Nanobody variants against a Bacteroidota endonuclease

Target, an endonuclease from Bacteroidota: MGEFVVYILSSYRANKLYTGHTSDLISRIRSHNEFGKGWTARYRPWHVIYMEFYATKQEALCREKWLKSGVGREFIAKNIKFD

Starting nanobody, numbered sequentially rather than by an antibody scheme: EVQLVESGGGLVQPGGSLRLSCAASGFTDSLFLMGWFRQAPGQEREFVALIFLRFGLLDYSDSARGRFTISRDNAKNTVYLQMNSLKPEDTGVYFCAAKRAGRRQISLKMDYWGQGTQVTVSS

The two are predicted to dock like this:
Amino acid sequence: MGEFVVYILSSYRANKLYTGHTSDLISRIRSHNEFGKGWTARYRPWHVIYMEFYATKQEALCREKWLKSGVGREFIAKNIKFD
Amino acid sequence: EVQLVESGGGLVQPGGSLRLSCAASGFTDSLFLMGWFRQAPGQEREFVALIFLRFGLLDYSDSARGRFTISRDNAKNTVYLQMNSLKPEDTGVYFCAAKRAGRRQISLKMDYWGQGTQVTVSS
Repeated sequence: MGEFVVYILSSYRANKLYTGHTSDLISRIRSHNEFGKGWTARYRPWHVIYMEFYATKQEALCREKWLKSGVGREFIAKNIKFD
Repeated sequence: EVQLVESGGGLVQPGGSLRLSCAASGFTDSLFLMGWFRQAPGQEREFVALIFLRFGLLDYSDSARGRFTISRDNAKNTVYLQMNSLKPEDTGVYFCAAKRAGRRQISLKMDYWGQGTQVTVSS
């Protein structure tokens, strides 16, 4: 698997999605759910629903940007569903 | 091929506890995550708890958080769900599920499902 992870989180209670990237998924998810202070702290808890692995940070950033676009949101709605 | 076998279901009174087990067999080295889902009569199957086997990350639904604990016996390819403070709304069939490691993209659409074990919480 690649070193960088592009991930999508779902807040079911707030009906929100969050897309990000990281080289340390466990630490980043704990920050979102436990001790981080950003926008995501308002809508805890968050659940990882999708991951993509990349070898370089630039690839991960490009994919994250795409997922945040209108076409990316359509891809998410069509292809990324919690079973 | 992976096979999942659940056990530990039963009838309990409200406030009681149960421990579910899911034994995985076959080509289990390829598994990325395992978890528990449940389905009540007339309802859609819902997420209960997940364990990401490589990272050790745990996740719980809002209804399970604080009452249920997912854990793994690394040596036995067995995942457990300890259910405490059970309520009538926890009644349903509990399914073990697993996801193989994907190439690059990993969603939560599960690849393997067990047959289910019945949990009934009633006075």

All structures and binding outcomes here were computed, and none was measured.

Variant 1 was L57F, in CDR2, where the leucine rested against target I29. In this variant, predicted recognition of the target was poorer. The phenylalanine kept I29 and reached target V48, and binder D62 met target P45. The added contacts did not explain the decline. L57 stayed.

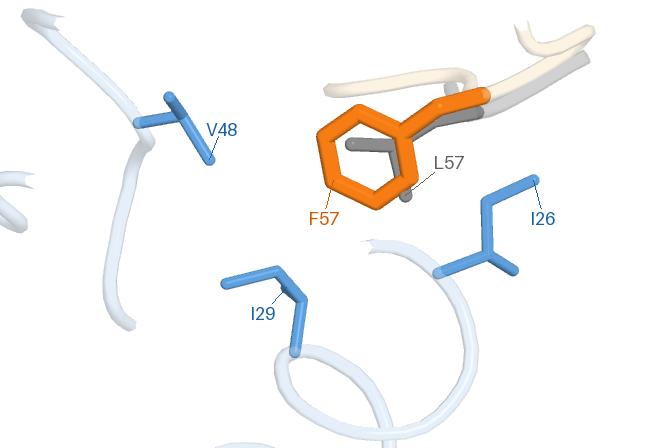
L57F near target I26, I29 and V48, with the old side chain gray, the new one orange and target residues blue. The close-ups each come from a single predicted structure, whose polar contacts are dashed; the text follows the consensus of the predictions, so the two can differ.

Variant 2 was F32Y, at a CDR1 ring lying against target M1 and M51. The mutation was annotated as reducing predicted affinity. Tyrosine held M51 but lost M1, suggesting that a hydroxyl suited this nonpolar methionine patch poorly. F32 stayed.

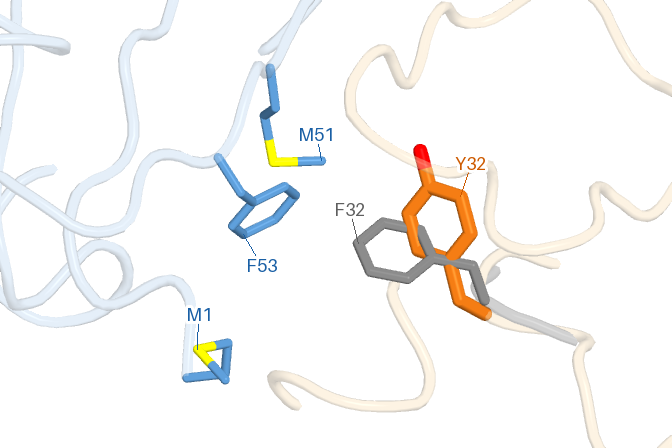
F32Y beside target M1, M51 and F53.

Variant 3 combined F32L with Q105F in CDR3. Binder F32 had touched target M1 and M51, while Q105 hydrogen-bonded to target Y50 and E52. Once both were made, the modelled interaction was undermined. L32 only grazed M51, and F105 traded the glutamine's hydrogen bonds for a backbone bond to M51. Binder contacts with target F82 and L25 also disappeared. Either mutation could have been responsible, and neither was kept.

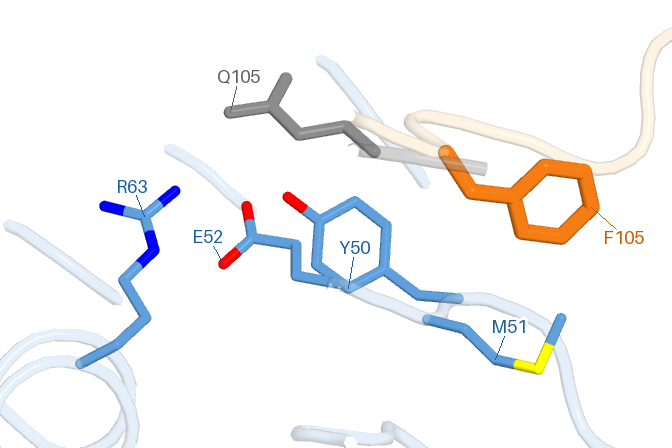
Q105F among target Y50, M51, E52 and R63.

Variant 4 was I106V, in CDR3. The isoleucine paired its backbone with target M51 and lay against M51 and F53. Predicted recognition was intact. The pose shifted, however: V106 moved onto target Y50, and binder R103 took over from R104 in bonding to the backbone of target F53. The loop apparently had another, comparable way to align with the target strand. The running best was unchanged.

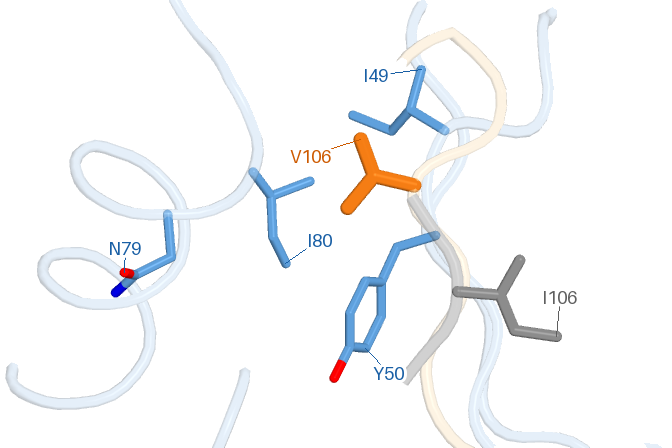
I106V near target I49, Y50, N79 and I80, with the old binder laid onto the new pose.

Variant 5 paired L50W in CDR2 with R104V in CDR3. Binder L50 had touched target F82, and R104 lay along target F53 and Y54, with a backbone bond to F53. The computed annotation was affinity-reducing. No reliable pose emerged, so the loss could not be traced to particular contacts or to either mutation. Both were dropped.

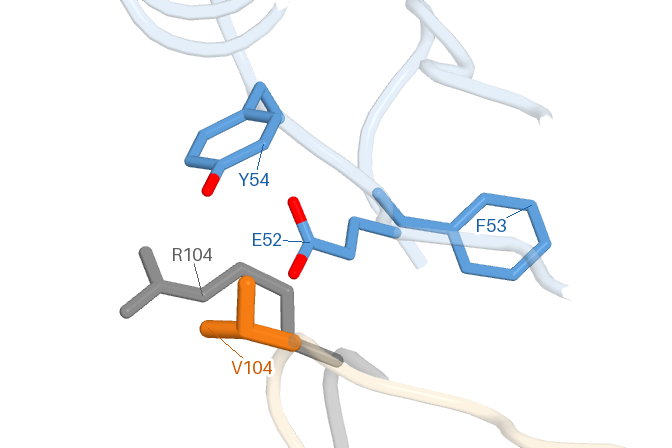
R104V with target E52, F53 and Y54.

Variant 6 joined D59E to I106V. In CDR2, D59 hydrogen-bonded to target H47, while I106 contacted target M51 and F53. With these mutations, the predicted interaction was severely undermined, and the binder could not be placed with confidence. Since I106V alone had been tolerated, the longer acid at 59 was the likelier cause, by itself or in combination, perhaps because it overshot the histidine. Neither was kept.

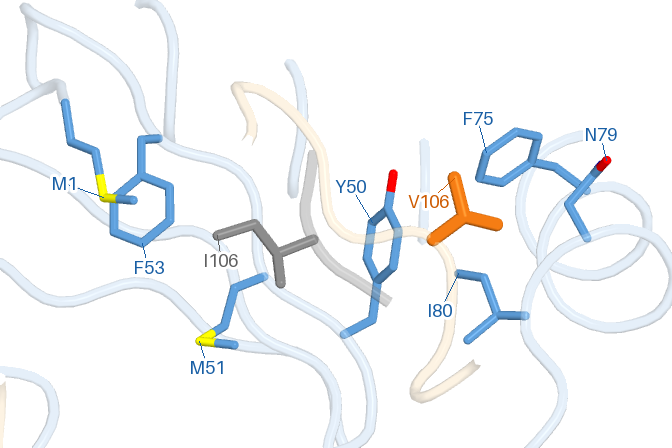
I106V near target Y50, M51 and F53, with the variant laid onto the earlier design's pose.

Variant 7 was R54Y, at a CDR2 arginine touching target M1. Modelled recognition was about the same. The tyrosine also touched M1, so this contact did not seem to need a positive charge. The starting design remained the running best.

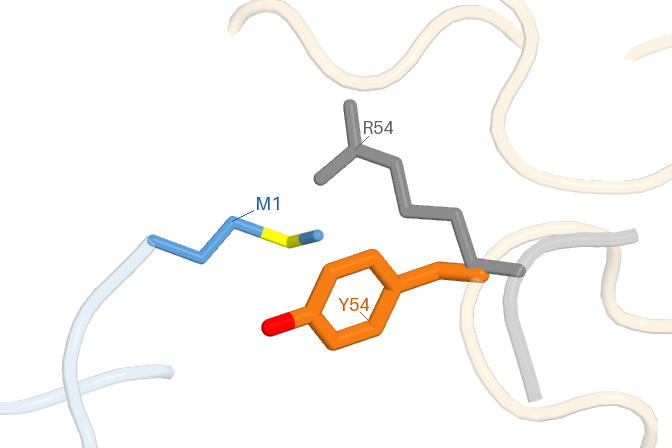
R54Y beside target M1.

Variant 8 carried G102D and R103K, at CDR3 positions that had no consistent contact with the target. The pair was annotated as enhancing predicted affinity and became the running best. Neither new residue settled on the target, and binder F47, L50 and L108 all lost hold of target F82. The contacts did not explain the gain, though replacing a flexible glycine might have altered the loop's preferred shape.

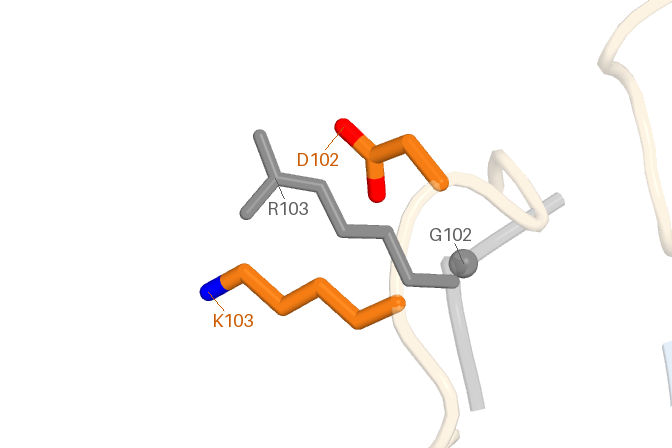
G102D and R103K, with no target residue near enough to draw.

Variant 9 was S107V, at a CDR3 serine that only brushed target I49 and Y50. Once it was made, the predicted interaction was strengthened, and the mutation was carried forward. Valine nestled against target V48 and I49 and formed a backbone hydrogen bond with I49. Binder R104 left target F53 and Y54 for Y50 and a salt bridge with E52. Valine is nonpolar and favors extended backbones, which probably helped CDR3 pair with the target strand in this shifted alignment.

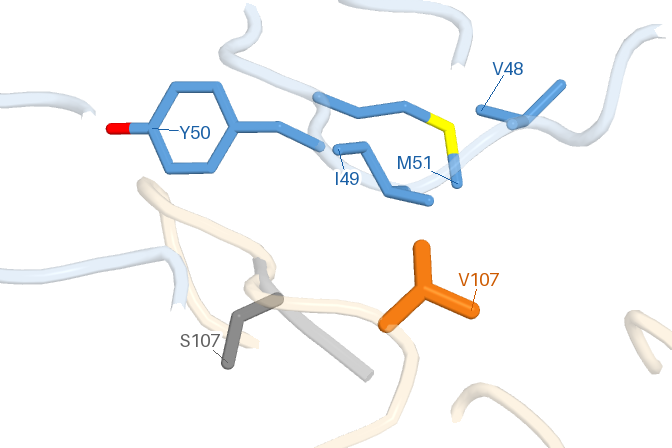
S107V along target V48, I49, Y50 and M51.

Variant 10 combined Q105I and V107T. In the running best, Q105 now paired its backbone with target M51, and V107 did so with target I49. In this variant, predicted recognition was poorer. Both backbone bonds were gone: I105 lay on target Y50 and E52, T107 on Y50, and binder R104 returned to target F53 and Y54. The loop seemed to have slid back, though this variant alone could not show which mutation moved it. The pair was dropped.

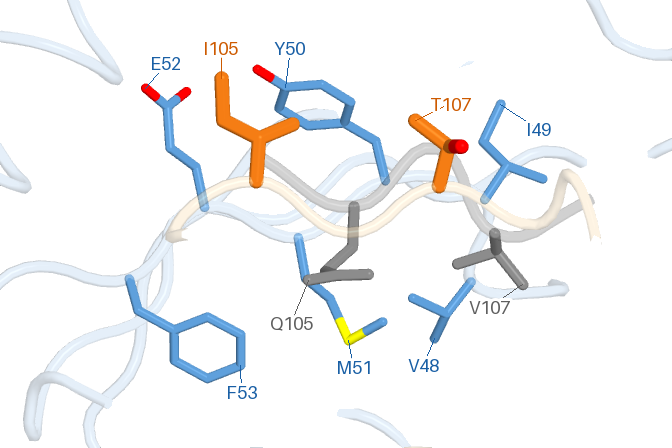
Q105I and V107T along target V48 through F53.

Variant 11 carried D102I and R104K. Binder D102 skimmed target F53, while R104 touched target Y50, formed a salt bridge with target E52 and sat near the like-charged target R63. The computed annotation was affinity-neutral. I102 remained peripheral. K104 still touched E52 but lost Y50 and the salt bridge, while binder K103 gained a hydrogen bond to the F53 backbone. These changes may have offset each other, and the running best stood.

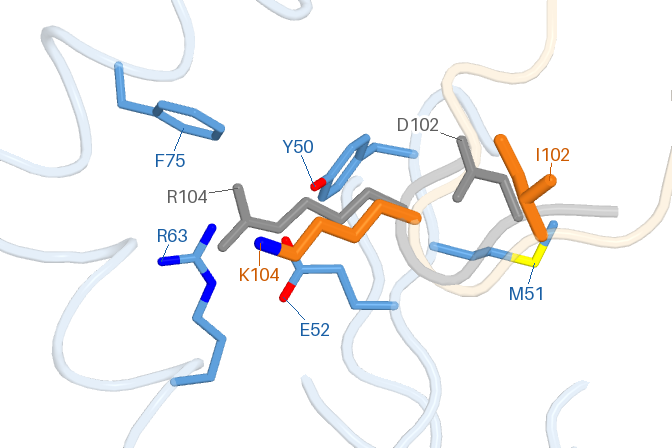
R104K and D102I with target Y50, E52 and R63.

Variant 12 tried F32Y on the newer background, where binder F32 touched target M1, M51 and F53. With the tyrosine in place, the modelled interaction was undermined. Y32 retained M51 and F53, but both it and binder R54 lost M1. The repeated result supported a preference for a wholly nonpolar ring, and F32 stayed.

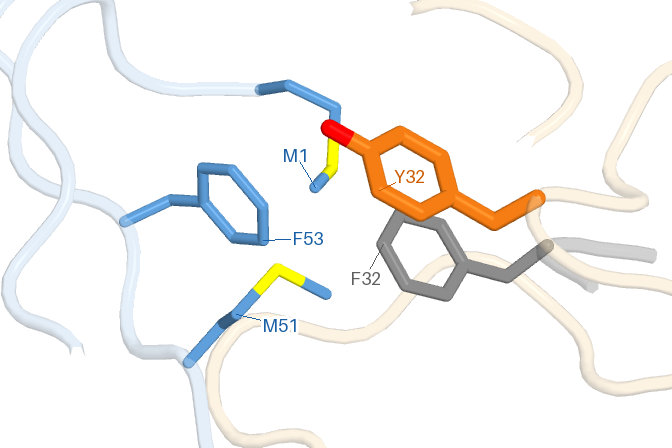
F32Y among target M1, M51 and F53.

Variant 13 was Q105I alone, at the glutamine that lay against target M51 and bonded to its backbone. Predicted recognition was far better, and this became the running best. Isoleucine kept the same contacts, and binder K103 gained a hydrogen bond to the backbone of target F53, although that bond had brought no net benefit in variant 11. More likely, a branched hydrophobic side chain suited both the methionine and the strand pairing. Variant 10 differed from this one only by V107T, which implicated the threonine in that earlier loss.

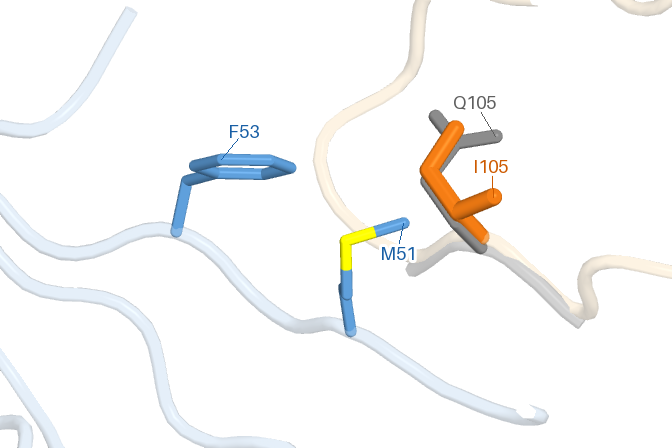
Q105I beside target M51 and F53.

Variant 14 was L57Y, at the CDR2 leucine resting on target I29. It was annotated as neutral for predicted affinity. Tyrosine reached target I26 as well as I29, while binder R54 lost target M1. Covering more of this helix brought no evident advantage, and L57 stayed.

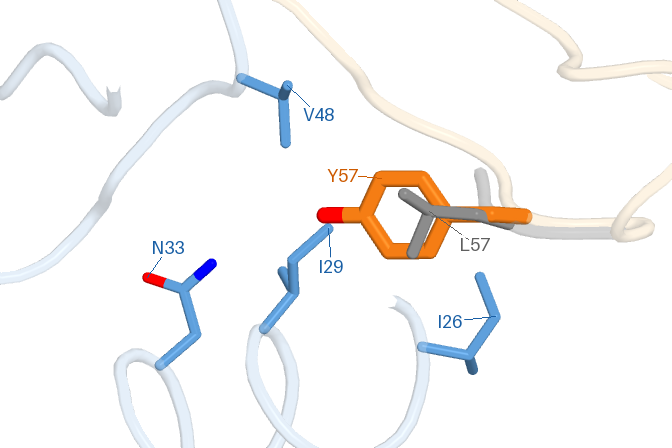
L57Y near target I26, I29, N33 and V48.

Variant 15 was F55M, at a CDR2 ring spanning target L25, I26 and F53. Once it was made, the predicted interaction was preserved as in the running best. Methionine kept only L25, suggesting that the ring's wider reach contributed little. The mutation was not adopted.

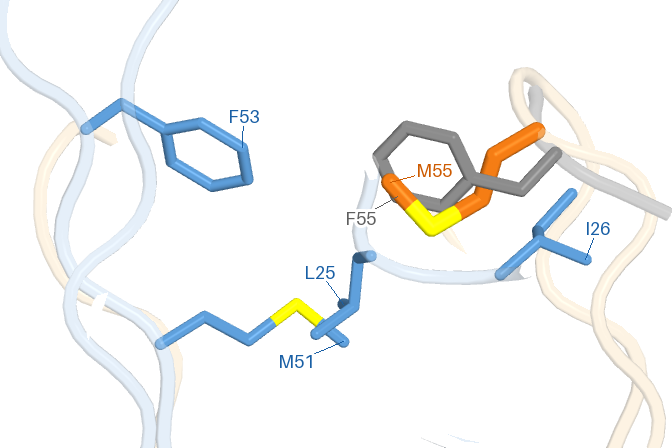
F55M near target L25, I26, M51 and F53.

Variant 16 was F55L, replacing the same ring on target L25, I26 and F53. Modelled recognition was intact. Leucine made only glancing contact with target L25, I26 and M51, and binder R54 lost target M1. The position appeared tolerant of smaller nonpolar side chains, but F55 stayed.

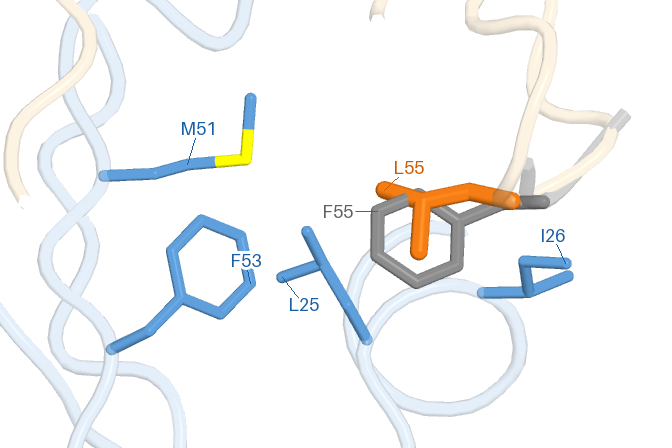
F55L near target L25, I26, M51 and F53.

Variant 17 was L108F, at a CDR3 leucine that scarcely reached target Y12. The computed annotation was affinity-neutral. Phenylalanine settled against target I49 and F82. Together with variant 8, this suggested that contact with F82 mattered little. L108 stayed.

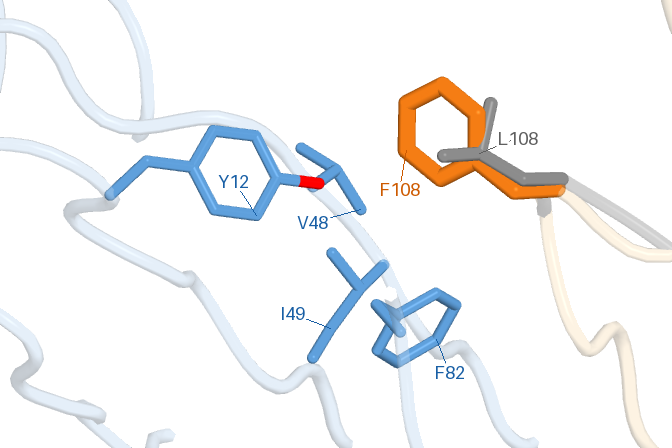
L108F among target Y12, V48, I49 and F82.

Variant 18, D102G with K103R, restored the starting residues at both positions. Binder D102 grazed target F53, while K103 hydrogen-bonded to the F53 backbone and leaned on target Y54. With both reversions, the predicted interaction was preserved. G102 stayed marginal, and R103 kept the backbone pairing and hydrogen-bonded to Y54. The pair's earlier benefit was no longer apparent, perhaps because binder I105 and V107 now held the loop in place. D102 and K103 were retained.

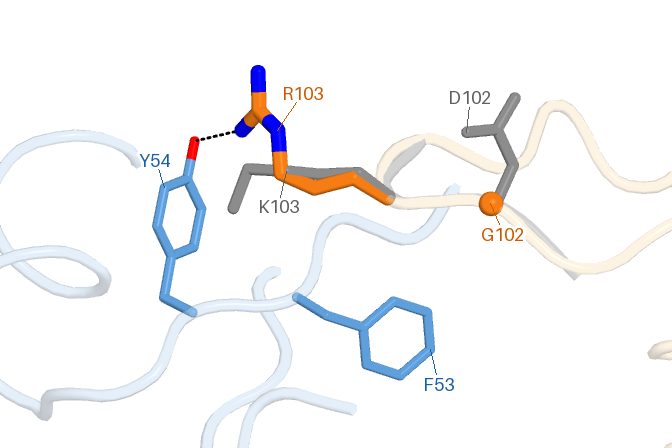
K103R and D102G beside target F53 and Y54.

Variant 19 combined L57F and V107T. Binder L57 touched target I29, while V107 lay on target V48 and I49 and bonded to the I49 backbone. Predicted recognition was far poorer. F57 still touched I29, but T107 lost the backbone bond and only skimmed target I49 and Y50. Binder R104 displaced K103 at target F53 and Y54, echoing the slip in variant 10. Threonine has valine's shape with a hydroxyl in place of a methyl, so polarity probably loosened this anchor. L57F had been unfavorable earlier and may have contributed. Neither was kept.

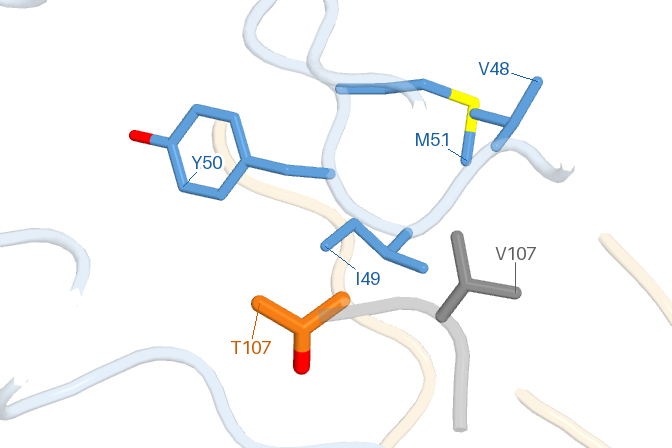
V107T along target V48, I49, Y50 and M51.

The overall best was variant 13, carrying G102D, R103K, Q105I and S107V. Its predicted binding was far better than that of the starting design, and its interface was modelled with confidence.

Final sequence: EVQLVESGGGLVQPGGSLRLSCAASGFTDSLFLMGWFRQAPGQEREFVALIFLRFGLLDYSDSARGRFTISRDNAKNTVYLQMNSLKPEDTGVYFCAAKRADKRIIVLKMDYWGQGTQVTVSS

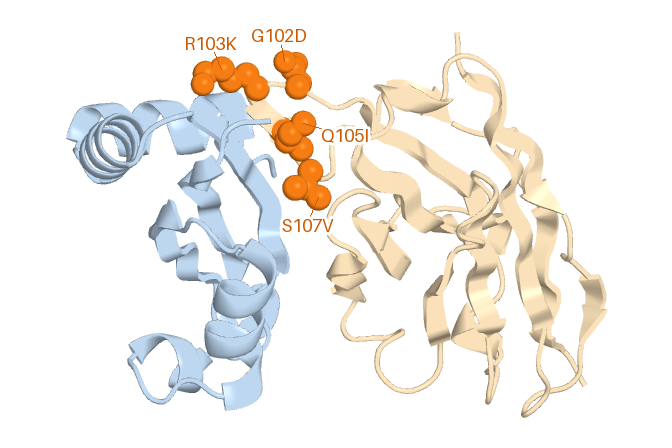
The whole final complex, with the target pale blue, the binder pale orange and side chains that differ from the start as orange spheres.

The predictions favored a CDR3 running along the target strand from V48 to Y54, with backbone bonds from binder 103 to target F53, 105 to target M51 and 107 to target I49. The clearest gains came from branched nonpolar side chains, isoleucine at 105 and valine at 107. Between them, binder I106 covered target Y50. Binder R104 formed a salt bridge with target E52, although positions 102 to 104 tolerated paired changes that kept 103 and 104 basic.

Outside CDR3, the predictions favored phenylalanine at binder 32 against target M51 and F53 and, less certainly, aspartate at 59 against target H47. Leucine was sufficient at 57, and the substitutions tried at 54, 55 and 108 made little difference. They disfavored adding a hydroxyl to F32 or V107, phenylalanine at 57, and the pairs F32L with Q105F, L50W with R104V, and D59E with I106V. Extra contacts at the edges of the site appeared to count for less than a nonpolar, well-aligned fit along the target strand.